Designing an antibody against the TonB C-terminal domain

A helical lysine stands out on this target, its positive charge met by aspartates from the antibody's heavy chain. The target is a TonB family C-terminal domain from Enterobacterales, and the binder is an antibody Fv. Nothing here is measured: every structure and every effect on binding is a computed prediction.

Target sequence: MSGHQGWQSEVHQRIAKTKRYPRAALRYRSTGVSHIKVVLDSRGQVIAASLLNSSGTKILDKEALATISRAAPFPTPPETLLVDGRVEFIAPIVFDTTSI

Starting design: VH: QVQLKQSDAELVKPGASVKISCKASGYTFDDFYMHWVKQKPEQGLDWIGYIDFDDGDTKYNEKFKDKVTLTADKSSSTASMHLNSLTSEDSAVYFCKRAHNELGYWGQGTTLTVSS VL: DILMTQSHKFMSTSVGDRVSITCKASQDVSFLLAWYQQKPGRSPKVLIYSAKIHYTGVPDRFTGSGSGTDFTLTISNVQSEDLTDYFCQQYFNGPLTFGVGTKLELK

Predicted structure:
């Protein structure tokens, strides 16, 4: 429980700390969520990142993919999560300006 | 100043094909897709899909995948929607729009009438 | 697909009244919901995005509220120009989907 969910929590925290709202997107008032399919190796390096579901706005989708690239390397995955030395997950990258 | 100017209304026969165009000015191609939406008065709005001006990449709503082909020409700033094998169910107003919701930049709409 | 349900296709009101239009999503869409106004023969105009945020130039009498699955557009002090169509749209997940709309009519 703690190792698996602890790792997932660290991954989400890493993404949250790395995400940035593009300045132009704020000016456009663009909001949405991009769902990124991420594949990591056993060291937490990104092997693949692809747009699983678009936010509907290109600048946000581009930043979502850039966020995943910048966040690498991720925390080392527990060996119990690896399948053929890889782990895959879906990352929702949320762009929300409700507090602005 | 974003402006989306759509082609004129079309009256066509069943079985034909039609092209509806949308010319953009003030549009930032690096930042936005061009979306298309179908509206029938009593059935509301259906999202058709979007196209990326830079590389022509598209995403379609499954219900339109066999009906619609989206294209874009960056040099003329024009996106186009081709509808094939027209039936009365295709009679609608079609809109191009920038992004899915945020800035309210919609074309004026193009009325397609498929006469029986 | 995420189904967006507006339970009333028609609502009757009077100028000066307060009216609330509801929209329910078939699954959690967080705050990623927009409200549109559409007058006959015109393109839709966005009123509200991110469930609660006014688009530029939208009068204060329009208020968006809710999150998750239950959303409300409230019009306080209804004006004659407000007697038209309103619909919601989710942009949480593709395909993007719309409510069928609510027509606000004079009582």
């Amino acid at each position: 429980m703690s190792g698996h969910q602890g790792w997932q929590s660290e991954v989400h925290q890493r993404i949250a700390k790395t995400k940035r709202y593009p300045r132009a997107a704020l000016r456009y008032r663009s909001t949405g969520v991009s769902h990124i399919k991420v594949v990591l190796d056993s060291r937490g390096q990104v092997i693949a990142a692809s747009l699983l579901n678009s936010s509907g706005t290109k600048i946000l989708d581009k930043e979502a993919l850039a966020t995943i690239s910048r966040a690498a390397p991720f925390p080392t995955p527990p060996e119990t999560l690896l399948v053929d030395g890889r782990v895959e997950f879906i990352a929702p990258i949320v762009f929300d300006t409700t507090s602005i | 100043q974003v402006q989306l100017k759509q082609s004129d209304a079309e009256l066509v026969k069943p079985g034909a094909s039609v092209k509806i165009s949308c010319k953009a000015s003030g549009y930032t191609f690096d930042d936005f897709y061009m979306h298309w939406v179908k509206q029938k008065p009593e059935q509301g709005l259906d999202w058709i899909g979007y196209i990326d001006f830079d590389d022509g990449d598209t995403k379609y709503n499954e219900k339109f995948k066999d009906k619609v082909t989206l294209t874009a020409d960056k040099s003329s700033s024009t996106a186009s929607m081709h509808l094939n094998s027209l039936t009365s169910e295709d009679s609608a107003v079609y809109f191009c729009k920038r992004a899915h919701n945020e800035l309210g930049y919609w074309g004026q709409g193009t009325t397609l009438t498929v006469s029986s | 697909d995420i189904l967006m349900t507006q339970s009333h296709k028609f609502m009757s009101t009077s100028v000066g009244d307060r009216v609330s239009i509801t929209c329910k999503a078939s699954q959690d869409v967080s705050f990623l919901l927009a409200w549109y106004q559409q007058k006959p023969g015109r393109s839709p105009k966005v009123l509200i995005y991110s469930a609660k945020i006014h688009y530029t130039g939208v009068p204060d009498r329009f208020t968006g509220s809710g999150s998750g699955t239950d959303f409300t557009l409230t019009i306080s002090n209804v004006q004659s120009e407000d007697l038209t169509d309103y619909f919601c749209q989710q942009y949480f997940n593709g395909p993007l989907t719309f409510g069928v709309g609510t027509k606000l009519e004079l009582k």

Antibody residues carry H: for the heavy chain or L: for the light chain, and target residues have no prefix. Numbering runs sequentially along each chain, not by an antibody scheme.

At the start, the heavy chain covers the target loop from Ser54 to Thr57 and the helical residues Tyr28, Lys58 and Asp61. The light chain meets the stretch from Arg29 to Val33 and the strand residue Asn53. Each design is made from the best design so far and compared with it.

Design 1 changes L:asparagine 93 to tyrosine: a far better binder, by prediction. In CDR-L3, L:Asn93 makes a hydrogen bond to Asn53. L:Tyr93 gives up that bond and lies against both Asn53 and His35. The likely lesson is that these strand residues offer a surface that a broad ring covers better than a small amide does. The mutation is carried forward.

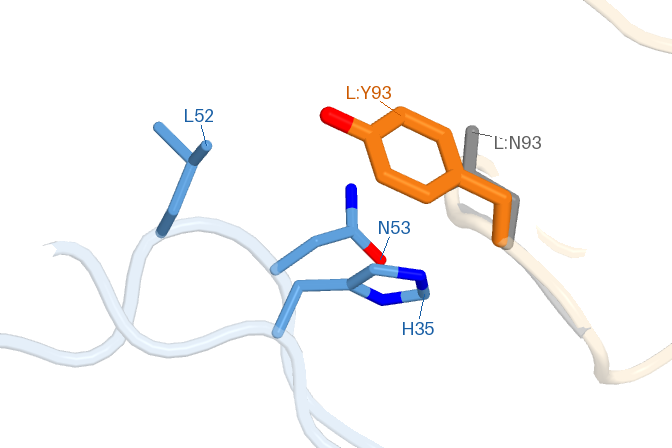
L:asparagine 93 to tyrosine, with the old side chain in gray, the new one in orange, and target residues His35, Leu52 and Asn53 in blue. These views use one predicted model apiece and draw its polar contacts as dashes; the text counts only contacts that most of the models share.

In design 2, when L:leucine 96 is changed to phenylalanine, binding is expected to strengthen. L:Leu96, also in CDR-L3, has no lasting contact with the target, whereas L:Phe96 rests on Gly56. Glycine leaves its backbone exposed, and the larger, flat ring probably fills space there that leucine does not reach. This mutation is kept too.

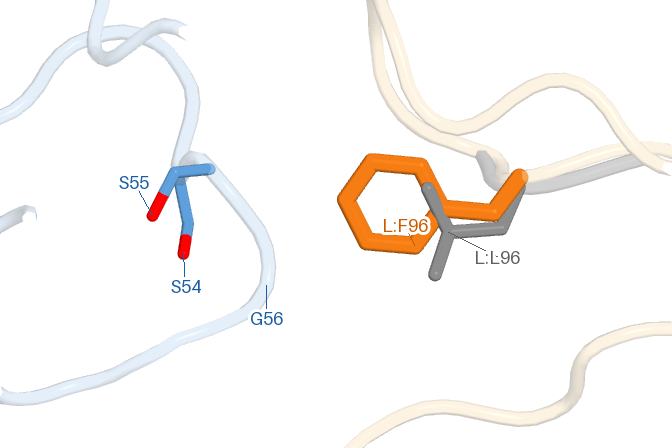
L:leucine 96 to phenylalanine, beside target residues Ser54, Ser55 and Gly56.

Design 3, H:threonine 28 to serine, is predicted to perform on par with the best design so far. Both residues only graze Tyr28 from this CDR-H1 position. Threonine's extra methyl group seems to have little to do here, and the mutation is not adopted.

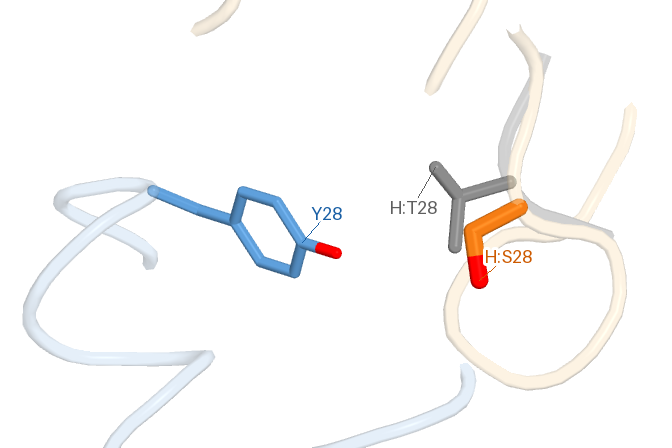
H:threonine 28 to serine, near the target's Tyr28.

For design 4, L:isoleucine 53 to phenylalanine, the prediction reads as probably no real difference in affinity. In the best design so far, L:Ile53 of CDR-L2 just brushes Thr97. The new ring settles against Thr98, and L:Thr56 picks up a hydrogen bond to Arg29. Added contacts need not bring a benefit, perhaps because these lie toward the rim of the site. Isoleucine stays.

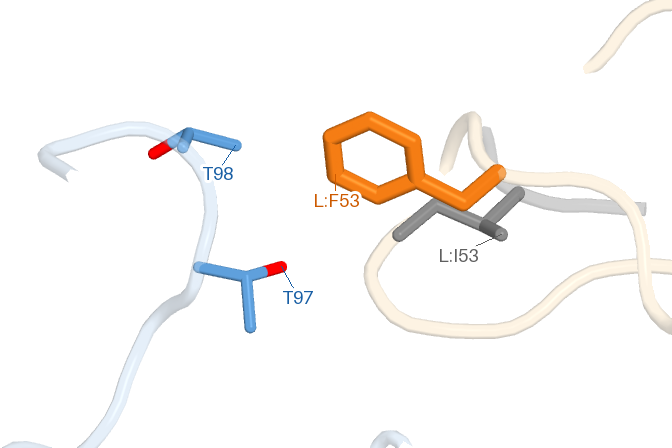
L:isoleucine 53 to phenylalanine, with target residues Thr97 and Thr98.

Design 5 returns L:tyrosine 93 to asparagine, and the computed outcome is negative for binding. The hydrogen bond to Asn53 comes back, but the packing against His35 and Asn53 goes. This repeats the comparison of design 1 with L:Phe96 now present, and the ring is again preferred. Tyrosine is retained.

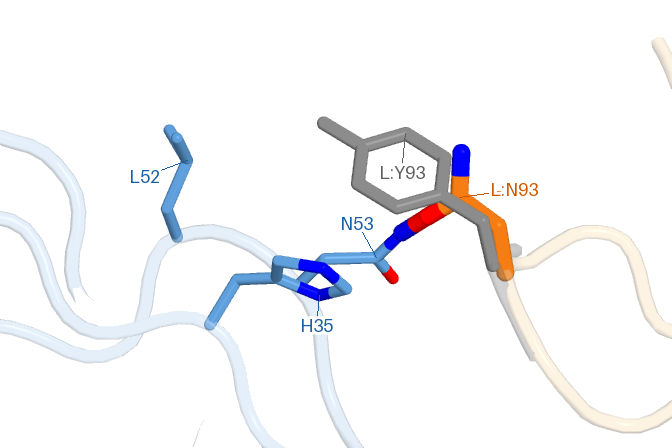
L:tyrosine 93 to asparagine, with target residues His35, Leu52 and Asn53.

Design 6 changes H:tyrosine 33 to isoleucine: a far worse predicted binder. H:Tyr33, in CDR-H1, lies along Gly56, Thr57, Lys58 and Asp61 and makes a hydrogen bond to Asp61. The variant cannot be placed reliably on the target, so its contacts are unknown. A short, branched side chain presumably replaces neither the flat ring nor its hydroxyl. The mutation is dropped.

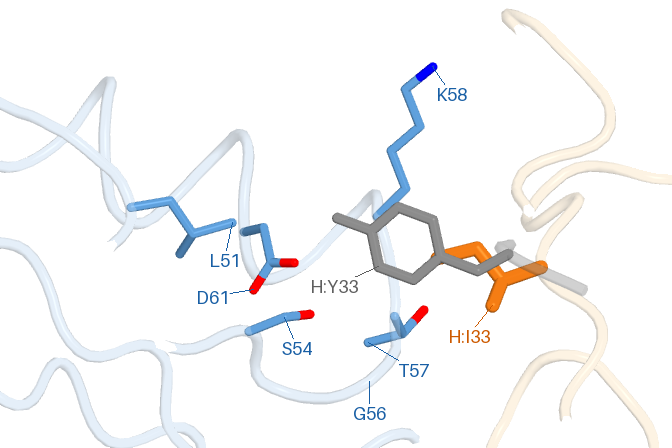
H:tyrosine 33 to isoleucine, with target residues including Gly56, Thr57, Lys58 and Asp61.

In design 7, when H:tyrosine 33 is changed to glutamine, binding is expected to weaken greatly. Again no trustworthy arrangement of the complex emerges. Glutamine can donate a hydrogen bond, yet it fares as poorly as the nonpolar isoleucine. This suggests that the site depends on tyrosine's shape and reach, beyond simple polarity or hydrophobicity. H:Tyr33 remains.

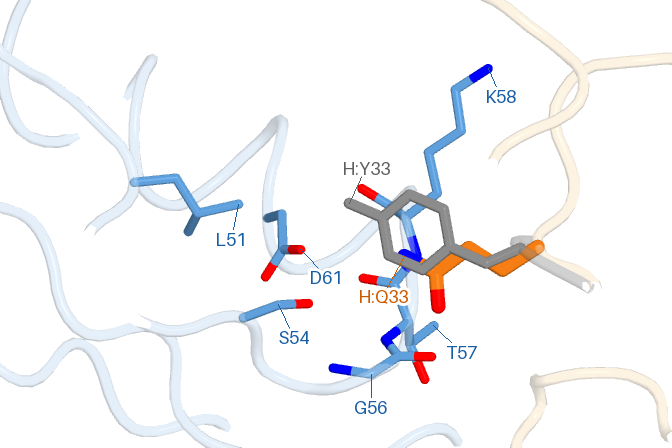
H:tyrosine 33 to glutamine, laid onto the earlier design's pose, near target residues Gly56, Thr57, Lys58 and Asp61.

Design 8, H:leucine 103 to glycine, is modelled as roughly level with the best design so far. H:Leu103 in CDR-H3 leans on Tyr28, which glycine hardly reaches. Elsewhere, H:Glu102 gains packing and a backbone-to-backbone hydrogen bond with Tyr28, and L:Phe96 gains contact with Ser55. Meanwhile H:Asp31 loses its hydrogen bond to Tyr28 and H:Phe32 leaves Thr57. The gains and losses may cancel, and the mutation is not kept.

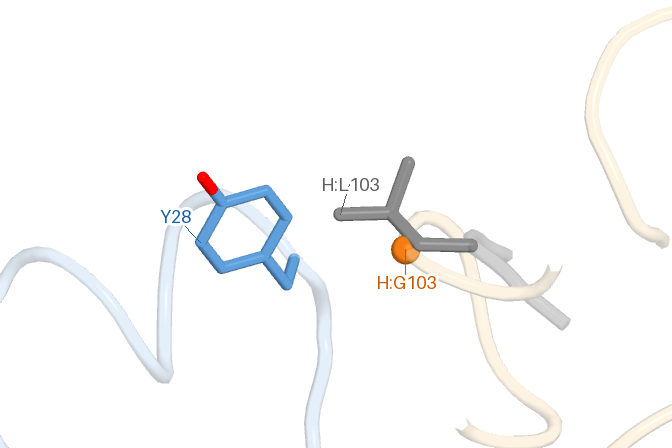
H:leucine 103 to glycine, beside the target's Tyr28.

Design 9 pairs L:tyrosine 93 to asparagine with L:glycine 94 to leucine, and the prediction is a probable loss in affinity. L:Asn93 again trades packing on His35 and Asn53 for a hydrogen bond. L:Leu94 keeps glycine's backbone bond to Asn53 and adds no contact of its own. Packing on Thr31 passes from L:Leu32 to L:Tyr49, and L:Thr56 bonds to Arg29. Design 5 suggests that losing the tyrosine is enough to explain the result. Neither mutation is adopted.

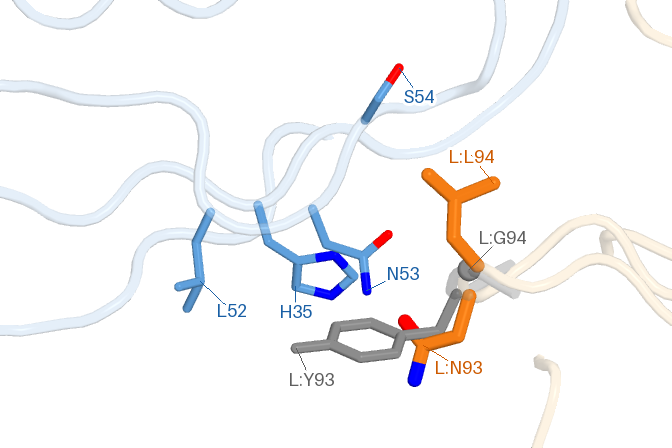
L:tyrosine 93 to asparagine and L:glycine 94 to leucine, with target residues His35, Leu52, Asn53 and Ser54.

Design 10 takes L:phenylalanine 31 to histidine, and the computed outcome is flat for binding. L:Phe31 in CDR-L1 sits against Val94 and Asp96, while the smaller, more polar histidine only skims Asp96 and Thr98. New packing of L:Lys52 on Thr98 and L:Tyr91 on Thr31 may make up the difference. Phenylalanine stays.

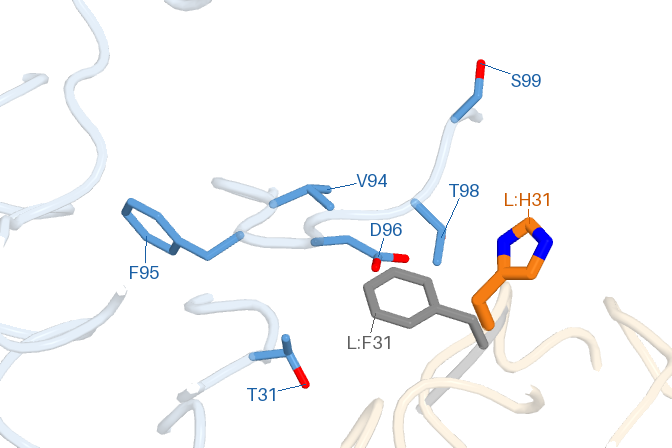
L:phenylalanine 31 to histidine, with target residues including Thr31, Val94, Asp96 and Thr98.

Design 11 combines H:leucine 103 to proline with L:glycine 94 to threonine: a better predicted binder. H:Pro103 gives up most of leucine's contact with Tyr28. L:Thr94 keeps the backbone bond to Asn53 and adds both hydrogen bonding and packing with that residue. A small side chain with a hydroxyl suits an amide partner, so threonine is a plausible source of the gain, but proline might also help by stiffening CDR-H3. Neither is tested alone, so the credit belongs to the pair. Both are carried forward.

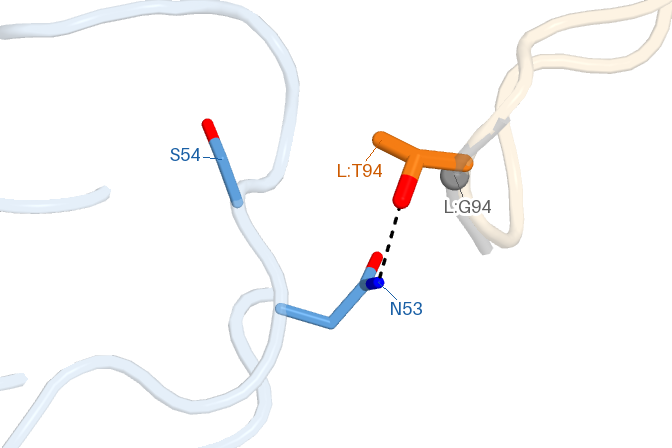
L:glycine 94 to threonine, with target residues Asn53 and Ser54.

In design 12, when H:glutamate 102 is changed to arginine, predicted binding holds about steady. H:Glu102 in CDR-H3 lies against Tyr28 and Arg29. Arginine still contacts Arg29 and makes a hydrogen bond to the backbone of Tyr28. Since reversing the charge beside a target arginine matters so little, charge pairing is probably not this position's main role. Glutamate is retained.

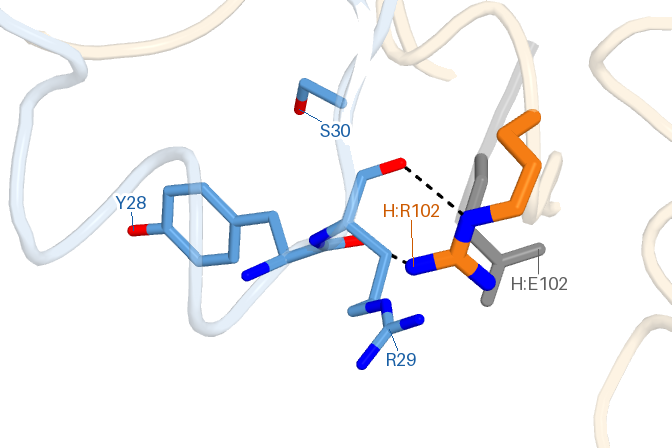
H:glutamate 102 to arginine, with target residues Tyr28, Arg29 and Ser30.

Design 13, L:threonine 94 to histidine, is predicted to perform worse than the best design so far. Histidine keeps the backbone bond and packing with Asn53, and it adds packing on Ser54 and a hydrogen bond to that residue's backbone. However, it loses threonine's additional hydrogen bond to Asn53. That bond may be worth more than the new contacts, or the ring may fit less comfortably. Threonine stays.

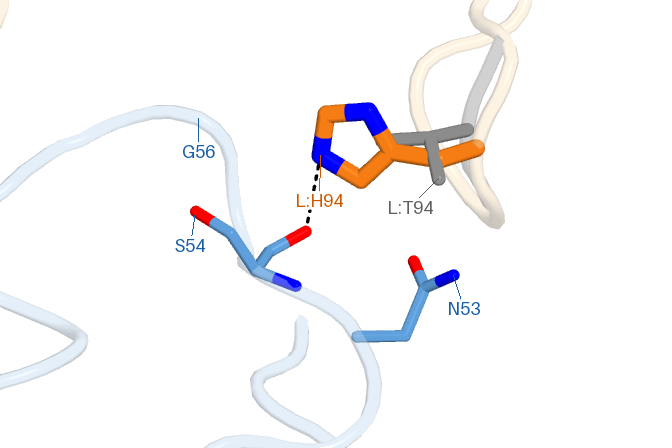
L:threonine 94 to histidine, with target residues Asn53, Ser54 and Gly56.

For design 14, H:aspartate 54 to asparagine, the modelling suggests no real difference in affinity. H:Asp54 in CDR-H2 forms a salt bridge with Lys58, whereas the neutral amide scarcely meets the lysine. H:Asp52 also pairs with Lys58, which may make the lost bridge dispensable. The mutation is not taken up.

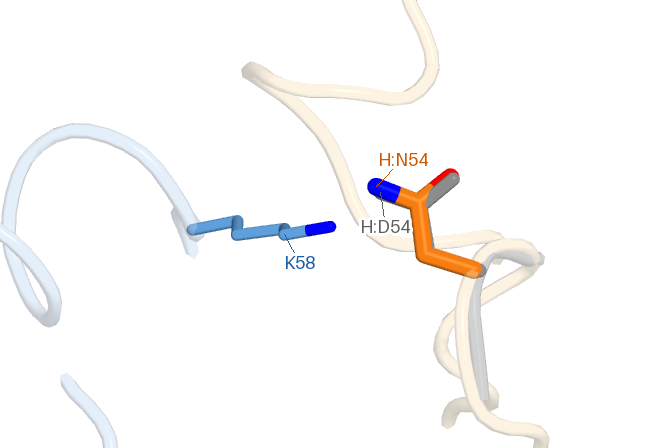
H:aspartate 54 to asparagine, near the target's Lys58.

Design 15 takes H:phenylalanine 29 to methionine, and computed binding is essentially flat. The backbone of H:Phe29 in CDR-H1 bonds to Lys58, while methionine has no persistent target contact. Backbone hydrogen bonds from H:Asp30 to Lys62 and from H:Asp31 to Lys58 also disappear. The contacts do not explain why these losses cost so little. Phenylalanine remains.

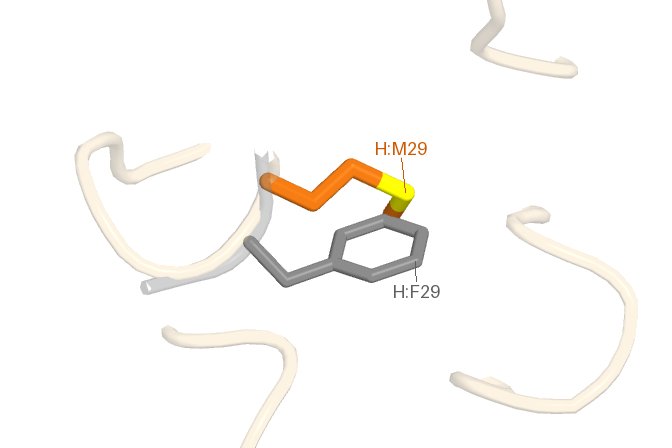
H:phenylalanine 29 to methionine, with no target residue close enough to be drawn.

Design 16 combines H:asparagine 101 to tyrosine with H:glutamate 102 to valine: no appreciable change in predicted binding. H:Tyr101 bonds to the backbone of Thr31, just as asparagine does. The short valine loses glutamate's packing against Tyr28 and Arg29. Together with design 12, this suggests a tolerant stretch of CDR-H3, although the paired mutations could offset each other. Neither is kept.

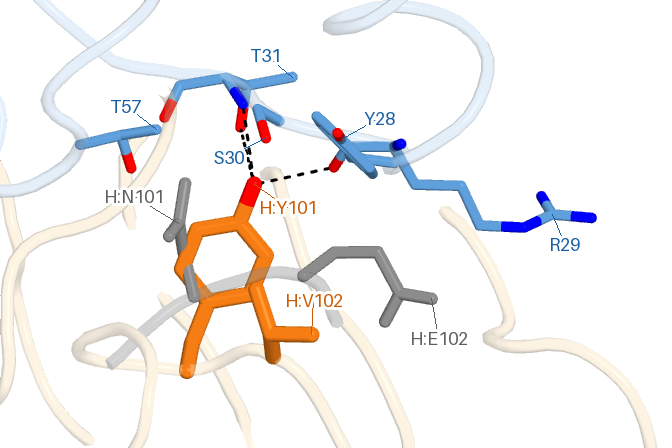
H:asparagine 101 to tyrosine and H:glutamate 102 to valine, with target residues Tyr28 through Thr31 and Thr57.

In design 17, when H:phenylalanine 32 to tryptophan and H:tyrosine 33 to aspartate are applied together, binding is expected to weaken sharply. H:Phe32 normally rests on Tyr28 and Thr57, next to H:Tyr33, but the variant has no dependable bound structure to inspect. Losing the tyrosine is a likely cause, given designs 6 and 7, and aspartate could also repel Asp61. The effect of tryptophan cannot be separated out. Both mutations are discarded.

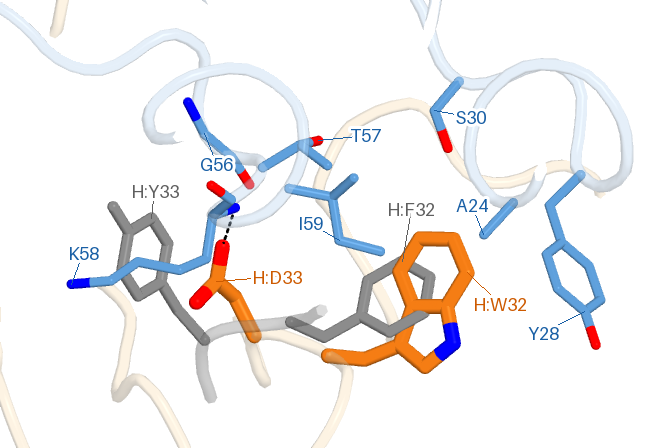
H:phenylalanine 32 to tryptophan and H:tyrosine 33 to aspartate, with target residues including Tyr28, Gly56, Thr57 and Lys58.

The best design overall is design 11, which carries L:Tyr93, L:Thr94, L:Phe96 and H:Pro103. It is predicted to bind far better than the starting design, and its interface is modelled with confidence.

Final design: VH: QVQLKQSDAELVKPGASVKISCKASGYTFDDFYMHWVKQKPEQGLDWIGYIDFDDGDTKYNEKFKDKVTLTADKSSSTASMHLNSLTSEDSAVYFCKRAHNEPGYWGQGTTLTVSS VL: DILMTQSHKFMSTSVGDRVSITCKASQDVSFLLAWYQQKPGRSPKVLIYSAKIHYTGVPDRFTGSGSGTDFTLTISNVQSEDLTDYFCQQYFYTPFTFGVGTKLELK

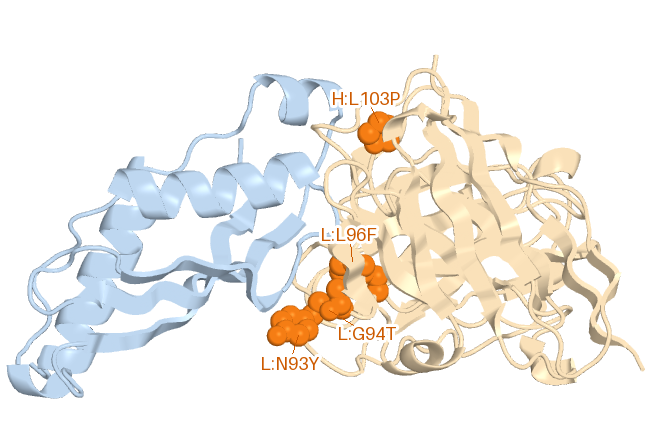
The whole final complex, with the target in pale blue, the binder in pale orange, and side chains that differ from the start as orange spheres.

The predictions favor a binder that lays aromatic rings along the target from Asn53 to Asp61 and over neighboring His35. They favor tyrosine at H:33, running along Gly56 to Lys58 and bonding to Asp61, phenylalanine at L:96 over Gly56, and tyrosine at L:93 across His35 and Asn53. At L:94 they favor a small, polar threonine bonded to Asn53, a preference seen with proline at H:103. Lys58 keeps H:Asp52 as an acidic partner, though that position is never varied.

The predictions argue against replacing H:Tyr33 with a smaller, nonaromatic residue, trading the ring at L:93 for an amide, or putting histidine at L:94. They are indifferent to the substitutions tried at H:28, H:29, H:54, H:101, H:102, L:31 and L:53, even where contacts come or go. What they reward on this target is a close fit around His35, Asn53 and the Gly56 loop.